# A minibinder for an Achromobacter antitoxin, edit by edit

Let's begin with a tryptophan, the only one in our target sequence. It sits on a strand near the N-terminus, beside helices that mix small hydrophobic side chains with charged ones. The target is an addiction module antitoxin from Achromobacter, or possibly one domain of it.

Here is the target: MLDVSWLQTAADDLAGIISYIAERSPQAARDLRQRIDNAVLSLARHPCRYRTGRVSGTRECVVHPNYVVVYRVTALAIEVVNIVHARREYPP

And here is our starting minibinder, 63 residues long: MTKGERKRLKAEYVRLMNELMASDDNDEGKRLADAAMAVARKIKAAPVEEGDEELYDFRIKLP

Predicted complex (target, then binder):
Amino acid sequence: MLDVSWLQTAADDLAGIISYIAERSPQAARDLRQRIDNAVLSLARHPCRYRTGRVSGTRECVVHPNYVVVYRVTALAIEVVNIVHARREYPP
Amino acid sequence: MTKGERKRLKAEYVRLMNELMASDDNDEGKRLADAAMAVARKIKAAPVEEGDEELYDFRIKLP
């Protein structure tokens, strides 16, 4: 099982999304965080399960209809690069 | 910001996000999420040197 590392960009994305949702419902924020944590653990077991992402060297995992985890695989780790809003898509 | 200070702030971010998951109080959950965001922004605002790859490595662990 690969280790998981979160780049600062992804940590920033996560905090922003969780803070936004928690303002209305802390329980909804915990639920989303749990879904993200579960998805990331699944990536650590099956790192090439999801399709390649829009950014070279990355893959994308849809964790919620509105949120996509952008990650990459190294020899020792899953690196979470961003968490982006799925419906408002645009290249970064 | 020193490497030691950045490492401490990253650890604080992880601790706050984990406390959010352990909390079942709505008001505390909101404050923990806001605090984690503030820590992440403080880390982001500090310049990152090209050789500071360790500074990008956040590890999120569930309790």

Nothing here is measured in a lab; every structure and every effect on binding is computed. We compare each mutant with the parent, meaning the best design so far. Edits are always in the binder, and I'll flag the target's residues as we meet them.

## K30E/R41A

We start by removing two positive charges from helix 2, turning one into an acid. The starting design has no reliable pose, so we can't say what K30 and R41 touch. Carrying K30E/R41A, the binder is predicted to interact more weakly than the parent does. The mutant can't be placed reliably either, and we can't divide the blame between its edits.

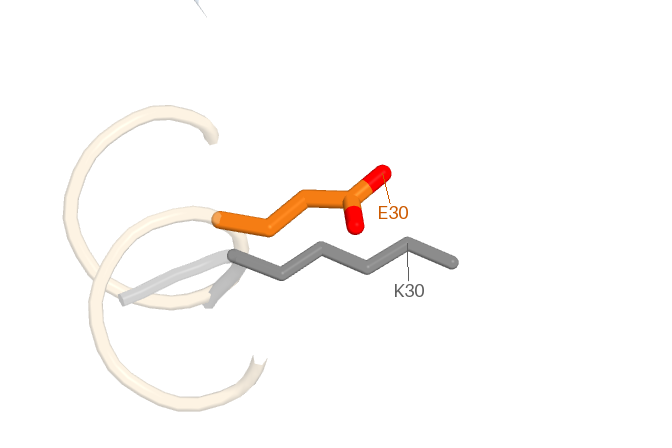
K30E, with the old binder laid onto the new pose and the old side chain gray, the new one orange; target residues, blue in these close-ups, are too distant to draw here. Here and below, any dashes link polar atoms that lie close in one sampled model; the text follows the consensus of the predictions, so the two can differ.

## R59E

Now we reverse a charge in the binder's tail, where R59 has no known partner. From what the model says, R59E likely diminishes binding. The pose remains uncertain, so contacts offer no explanation. We keep the arginine.

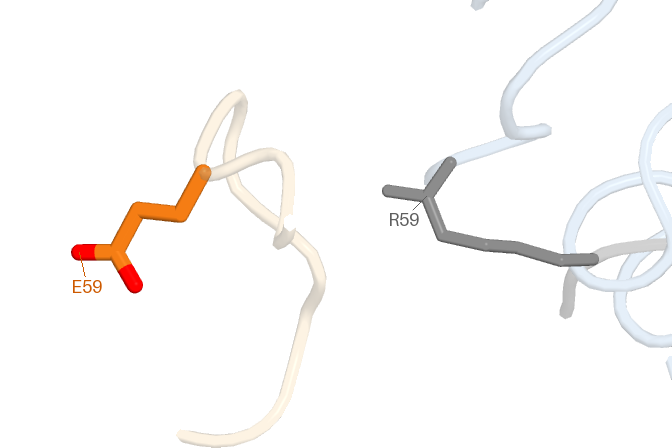
R59E, with the old binder laid onto the new pose and no target residue near enough to draw.

## Y13F

This edit takes the hydroxyl off Y13 in helix 1, whose contacts are likewise unknown. If you make Y13F, predicted binding goes down. There is no trustworthy pose to inspect, but since the ring survives, we can suspect that the hydroxyl matters.

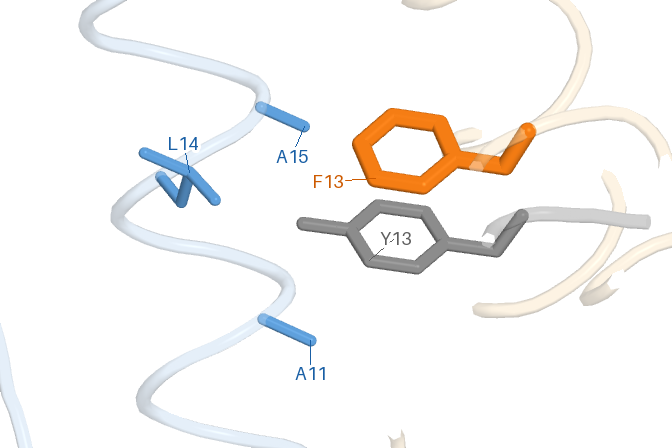
Y13F beside target residues A11, L14 and A15.

## M21G

Further along helix 1, we remove the side chain of M21, again without knowing what it touches. The thing to note on M21G is that computed binding drops. The pose is still unresolved; glycine may cost packing surface, helix stability or both.

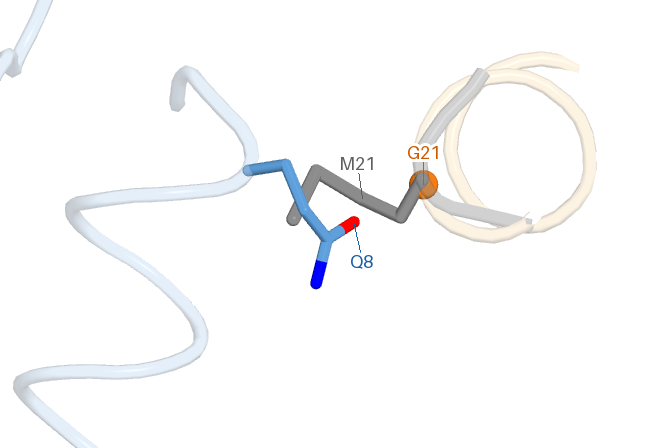
M21G and the target's Q8, with the old binder laid onto the new pose.

## S23Y/A36F

Here two small residues with unknown partners become aromatic: S23 in the loop between the helices, and A36 in helix 2. With S23Y/A36F, the modelled interaction is weaker than the parent's. Lacking a dependable complex, we can't tell which ring is unwelcome.

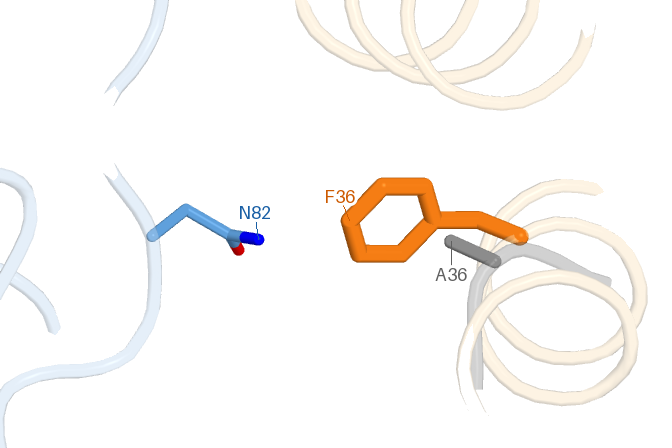
A36F and the target's N82, with the old binder laid onto the new pose.

## K30S/D57K

Next, K30 in helix 2 becomes serine and D57 in the tail becomes lysine. Neither has contacts we can trust. According to the model, K30S/D57K likely has little effect on binding. The pose stays unsettled, and the edits could be harmless or could cancel out. The starting design remains the parent.

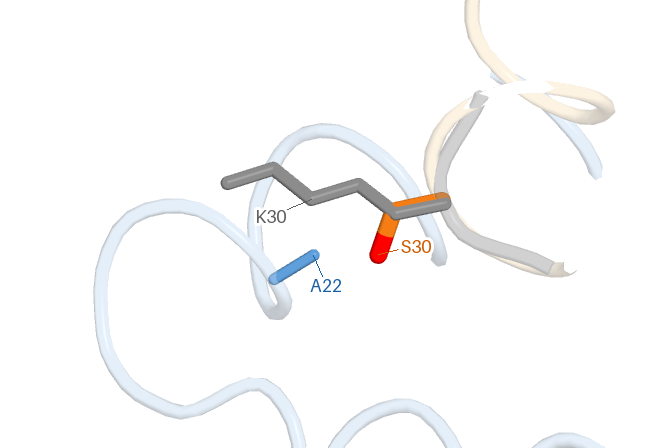
K30S and the target's A22, with the old binder laid onto the new pose.

## L20D

Back in helix 1, we trade L20, its partners also undefined, for a short acid. Make L20D, and binding is expected to fall. No firm pose tells us why, although aspartate both gives up hydrophobic surface and suits a helix poorly.

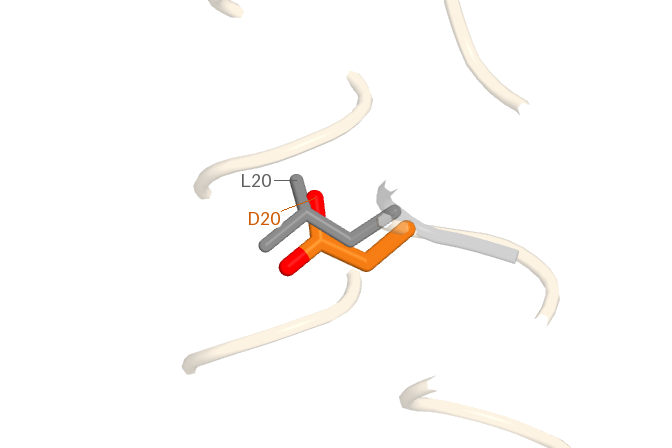
L20D, with the old binder laid onto the new pose and no target residue in drawing range.

## A40S/L62R

This mutant adds a hydroxyl at A40 in helix 2 and a positive charge at L62 near the tail's end. We have no reliable contacts for either old residue. Note the result for A40S/L62R: predicted binding goes up, and this becomes the parent.

We also get a credible pose. S40 hydrogen-bonds to the target's D12, while R62 finds no lasting partner. A hydroxyl is a natural donor to a carboxylate, so the serine plausibly helps, but the edits arrive together and we can't assign the credit.

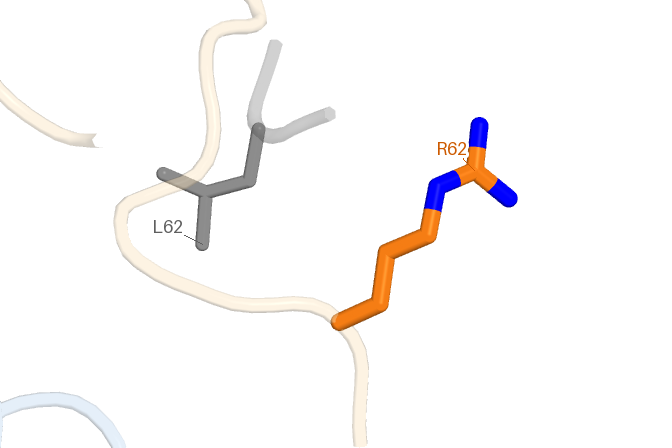
L62R, with the old binder laid onto the new pose and no target residue close enough to show.

## Y13V

We return to helix 1 and put valine at Y13. In the parent, this tyrosine rests against the target's Q8 and A11 and hydrogen-bonds to its D12, at both backbone and side chain. Carrying Y13V, the binder forms a far weaker predicted interaction.

The model can no longer place it with confidence. Valine has neither the ring's reach nor the hydroxyl, and phenylalanine also fares poorly here, so the site probably uses the whole tyrosine. Y13 stays.

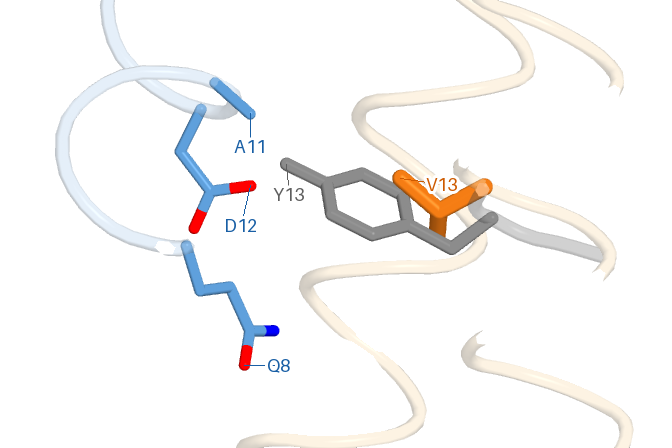
Y13V laid onto the earlier design's pose, with target residues Q8, A11 and D12.

## I43S

I43, late in helix 2, only grazes the target's Q8, and we change it to serine. From what the model says, I43S likely leaves binding about where it is. S43 makes no persistent contact, which suggests a position on the rim with little to lose. The parent is unchanged.

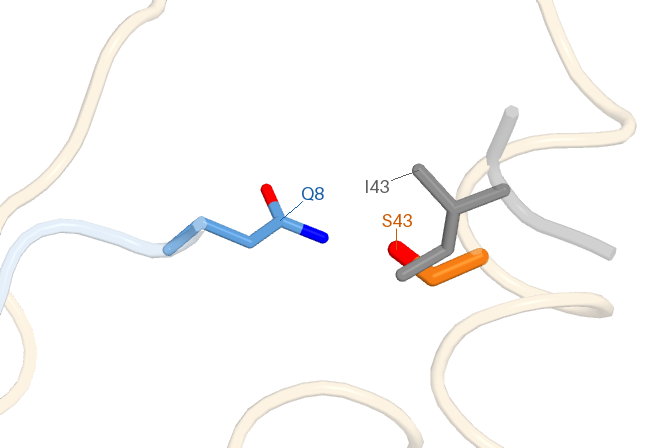
I43S beside the target's Q8.

## K30D

K30, in helix 2, lies against the target's E23, and this time it becomes aspartate. If you make K30D, predicted binding falls sharply, and the pose becomes unreliable.

Repulsion between neighbouring acids is the likely reason. That fits our other mutants here: the one with glutamate loses ground and the one with neutral serine holds level, though each carries a second edit. We keep the lysine.

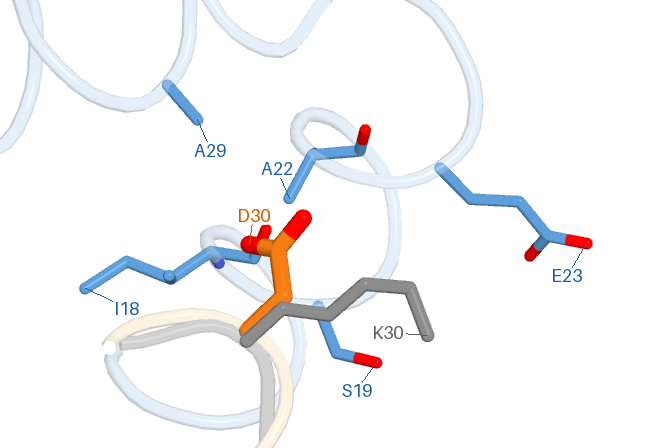
K30D laid onto the earlier design's pose, with target residues I18, S19, A22, E23 and A29.

## G29L

Next door in helix 2, G29 has no stable contact with the target, and we replace it with leucine. What we note for G29L is a rise in computed binding, making this mutant the parent.

L29 settles against the target's A29 and R30. Elsewhere, the binder's M21 now meets the target's R33, and the binder's N26 hydrogen-bonds to the target's Q27 and R30. Leucine probably fills a gap, since an alanine and an arginine's hydrocarbon stem make good nonpolar neighbours. It may also steady the helix.

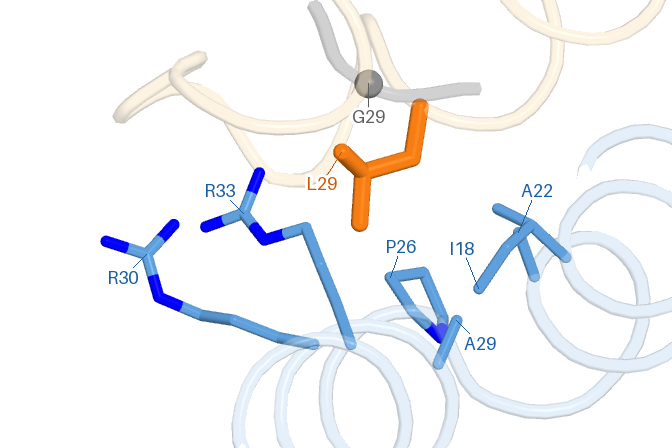
G29L among target residues I18, A22, P26, A29, R30 and R33.

## N26P/Y56L

Now we put proline at the start of helix 2 and leucine in the tail. N26 touches the target's P26, besides making the hydrogen bonds just described. Y56 pairs its backbone with the target's W6, and both touches and hydrogen-bonds to the target's Q8. With N26P/Y56L, the predicted interaction roughly matches the parent's, so we adopt neither edit.

The new proline nestles against the target's P26, Q27 and R30. L56 keeps the backbone pairing and contacts the target's W6 and Q8. The binder's E53 gains a salt bridge to the target's R72, while the binder's D24 loses its backbone hydrogen bond to the target's R30. The new contacts seem to offset the lost ones.

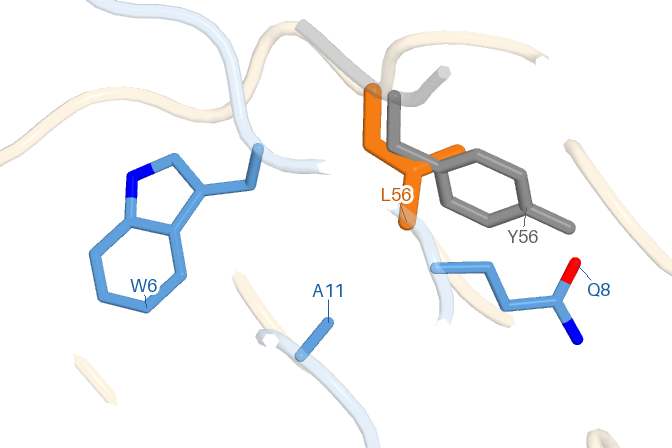
Y56L from the double mutant, with target residues W6, Q8 and A11.

## D24Q/F58Y

D24, in the loop between the helices, makes that backbone hydrogen bond to the target's R30, and F58 in the tail leans on the target's W6 and A11. We neutralize the first and add a hydroxyl to the second. The model suggests that D24Q/F58Y makes little difference to binding, and the parent stands.

Q24 keeps the backbone bond and adds a hydrogen bond to the same arginine, which the binder's N26 now also presses against. But Y58 retains only the tryptophan, and the binder's I60 leaves the target's D37. Again, gains and losses may balance.

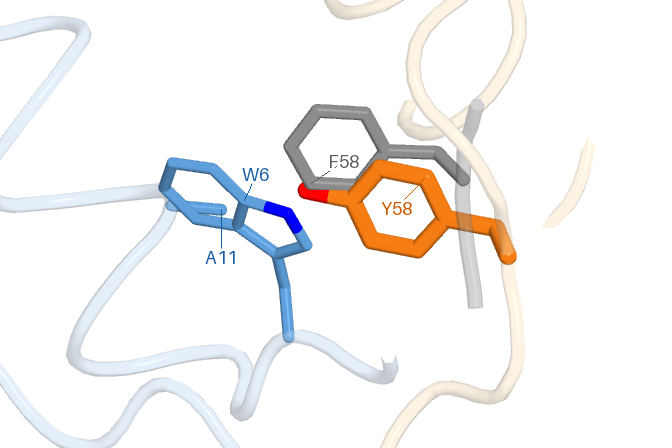
F58Y with target residues W6 and A11.

## Y56L

Let's take the tail edit alone, replacing the tyrosine that pairs with the target's W6 backbone and hydrogen-bonds to its Q8. If you make Y56L, predicted binding stays put, so we keep Y56.

Leucine preserves the backbone pairing and lies against both target residues, while the binder's Y13 and N26 pick up packing with the target's Q8 and R30, respectively. This tyrosine's hydrogen bond looks dispensable. By comparison with the double mutant, N26P is probably near neutral too.

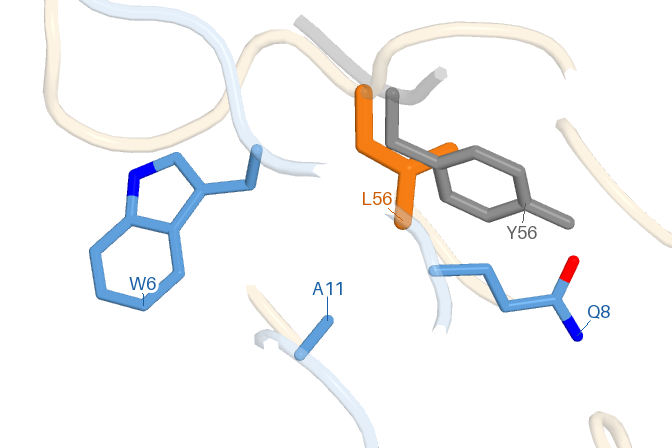
Y56L on its own, with target residues W6, Q8 and A11.

## R62L

In the current parent, R62 in the tail forms a salt bridge with the target's D37. We change it back to the starting leucine. Note what happens with R62L: predicted binding goes up, and we have a new parent.

L62 lies against the target's W6, and the tail rearranges. The binder's F58 meets the target's Q8, and its R59 takes over from its L55 against the target's L7. The binder's Y56 gives up its hydrogen bonds to the target's W6 and Q8. Covering the tryptophan is plausibly worth more than a salt bridge that must compete with water, although the shifted tail may contribute too.

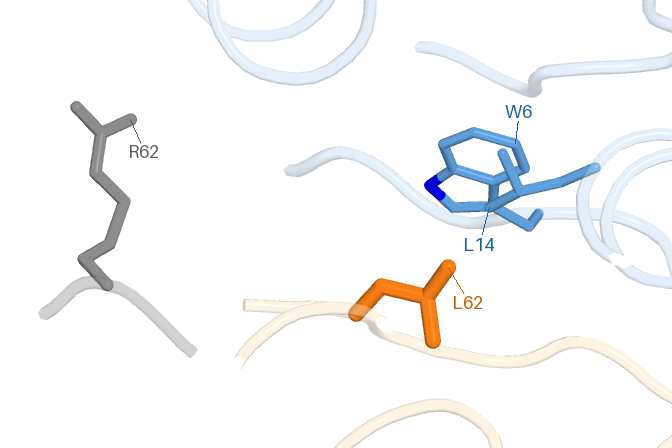
R62L with target residues W6 and L14, the old binder laid onto the new pose.

## L20E

L20, in helix 1, touches the target's A15 and makes a backbone hydrogen bond to its R33. We substitute glutamate. Carrying L20E, the binder forms a far weaker modelled interaction than the parent, so the leucine stays.

E20 does lie along the target's R33 and forms a salt bridge with it, and the binder's I60 gains contact with the target's W6. But the leucine's contacts disappear, and the binder's M21 leaves the target's L14. In the binder's loop, S23 loses its backbone hydrogen bond to the target's R33, and D24 its salt bridge to the target's R30. Since aspartate also loses ground here, this position probably needs a hydrophobic side chain.

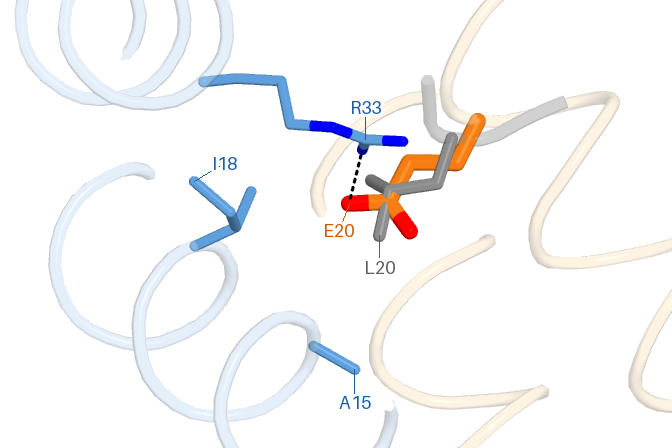
L20E with target residues A15, I18 and R33.

## G29L/A40S: what this target wants

The best design in the series differs from the start by G29L/A40S, with position 62 back at leucine. It has a confidently modelled interface and is predicted to bind far better than the start.

Its sequence is: MTKGERKRLKAEYVRLMNELMASDDNDELKRLADAAMAVSRKIKAAPVEEGDEELYDFRIKLP

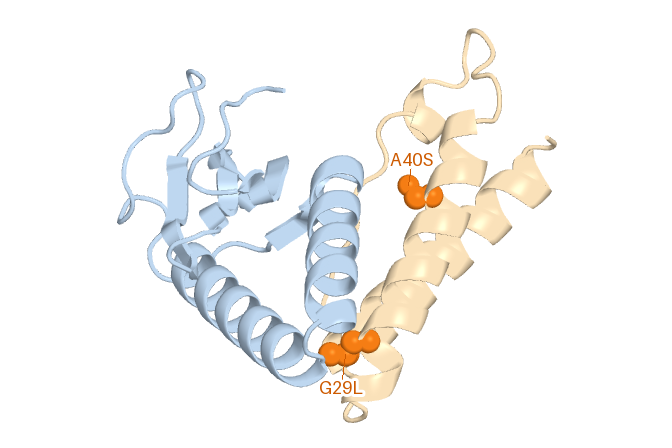
The whole final complex, with the target pale blue, the binder pale orange and side chains that differ from the start as orange spheres.

So what should you take away? The predictions favor a hydrophobic centre, with binder residues M17, L20, M21, A33 and M37 covering the target helix from A11 to S19, and a leucine at binder position 29 reaching the target's A29 and R30. Of these, M17, A33 and M37 go untested, so their roles rest on the modelled structure.

Around that centre, they favor matched polar partners. The target's D12 takes the binder's Y13, S40 and K44: an aromatic ring with a hydroxyl, a small donor and a positive charge. The target's R30 and R33 hold the binder around S23, D24 and N26. Along the target's strand, the tail pairs through the backbones of F58 and I60, offers R59 to the target's E79, and sets a nonpolar L62 on the tryptophan we began with.

In the binder, the predictions argue against acids at 20, 30 and 59, glycine at 21, and trimming the tyrosine at 13. They tolerate the edits tried at 24, 26, 43, 56 and 58, at least in the parents tested. And they favor preserving hydrophobic packing over trading it for a salt bridge.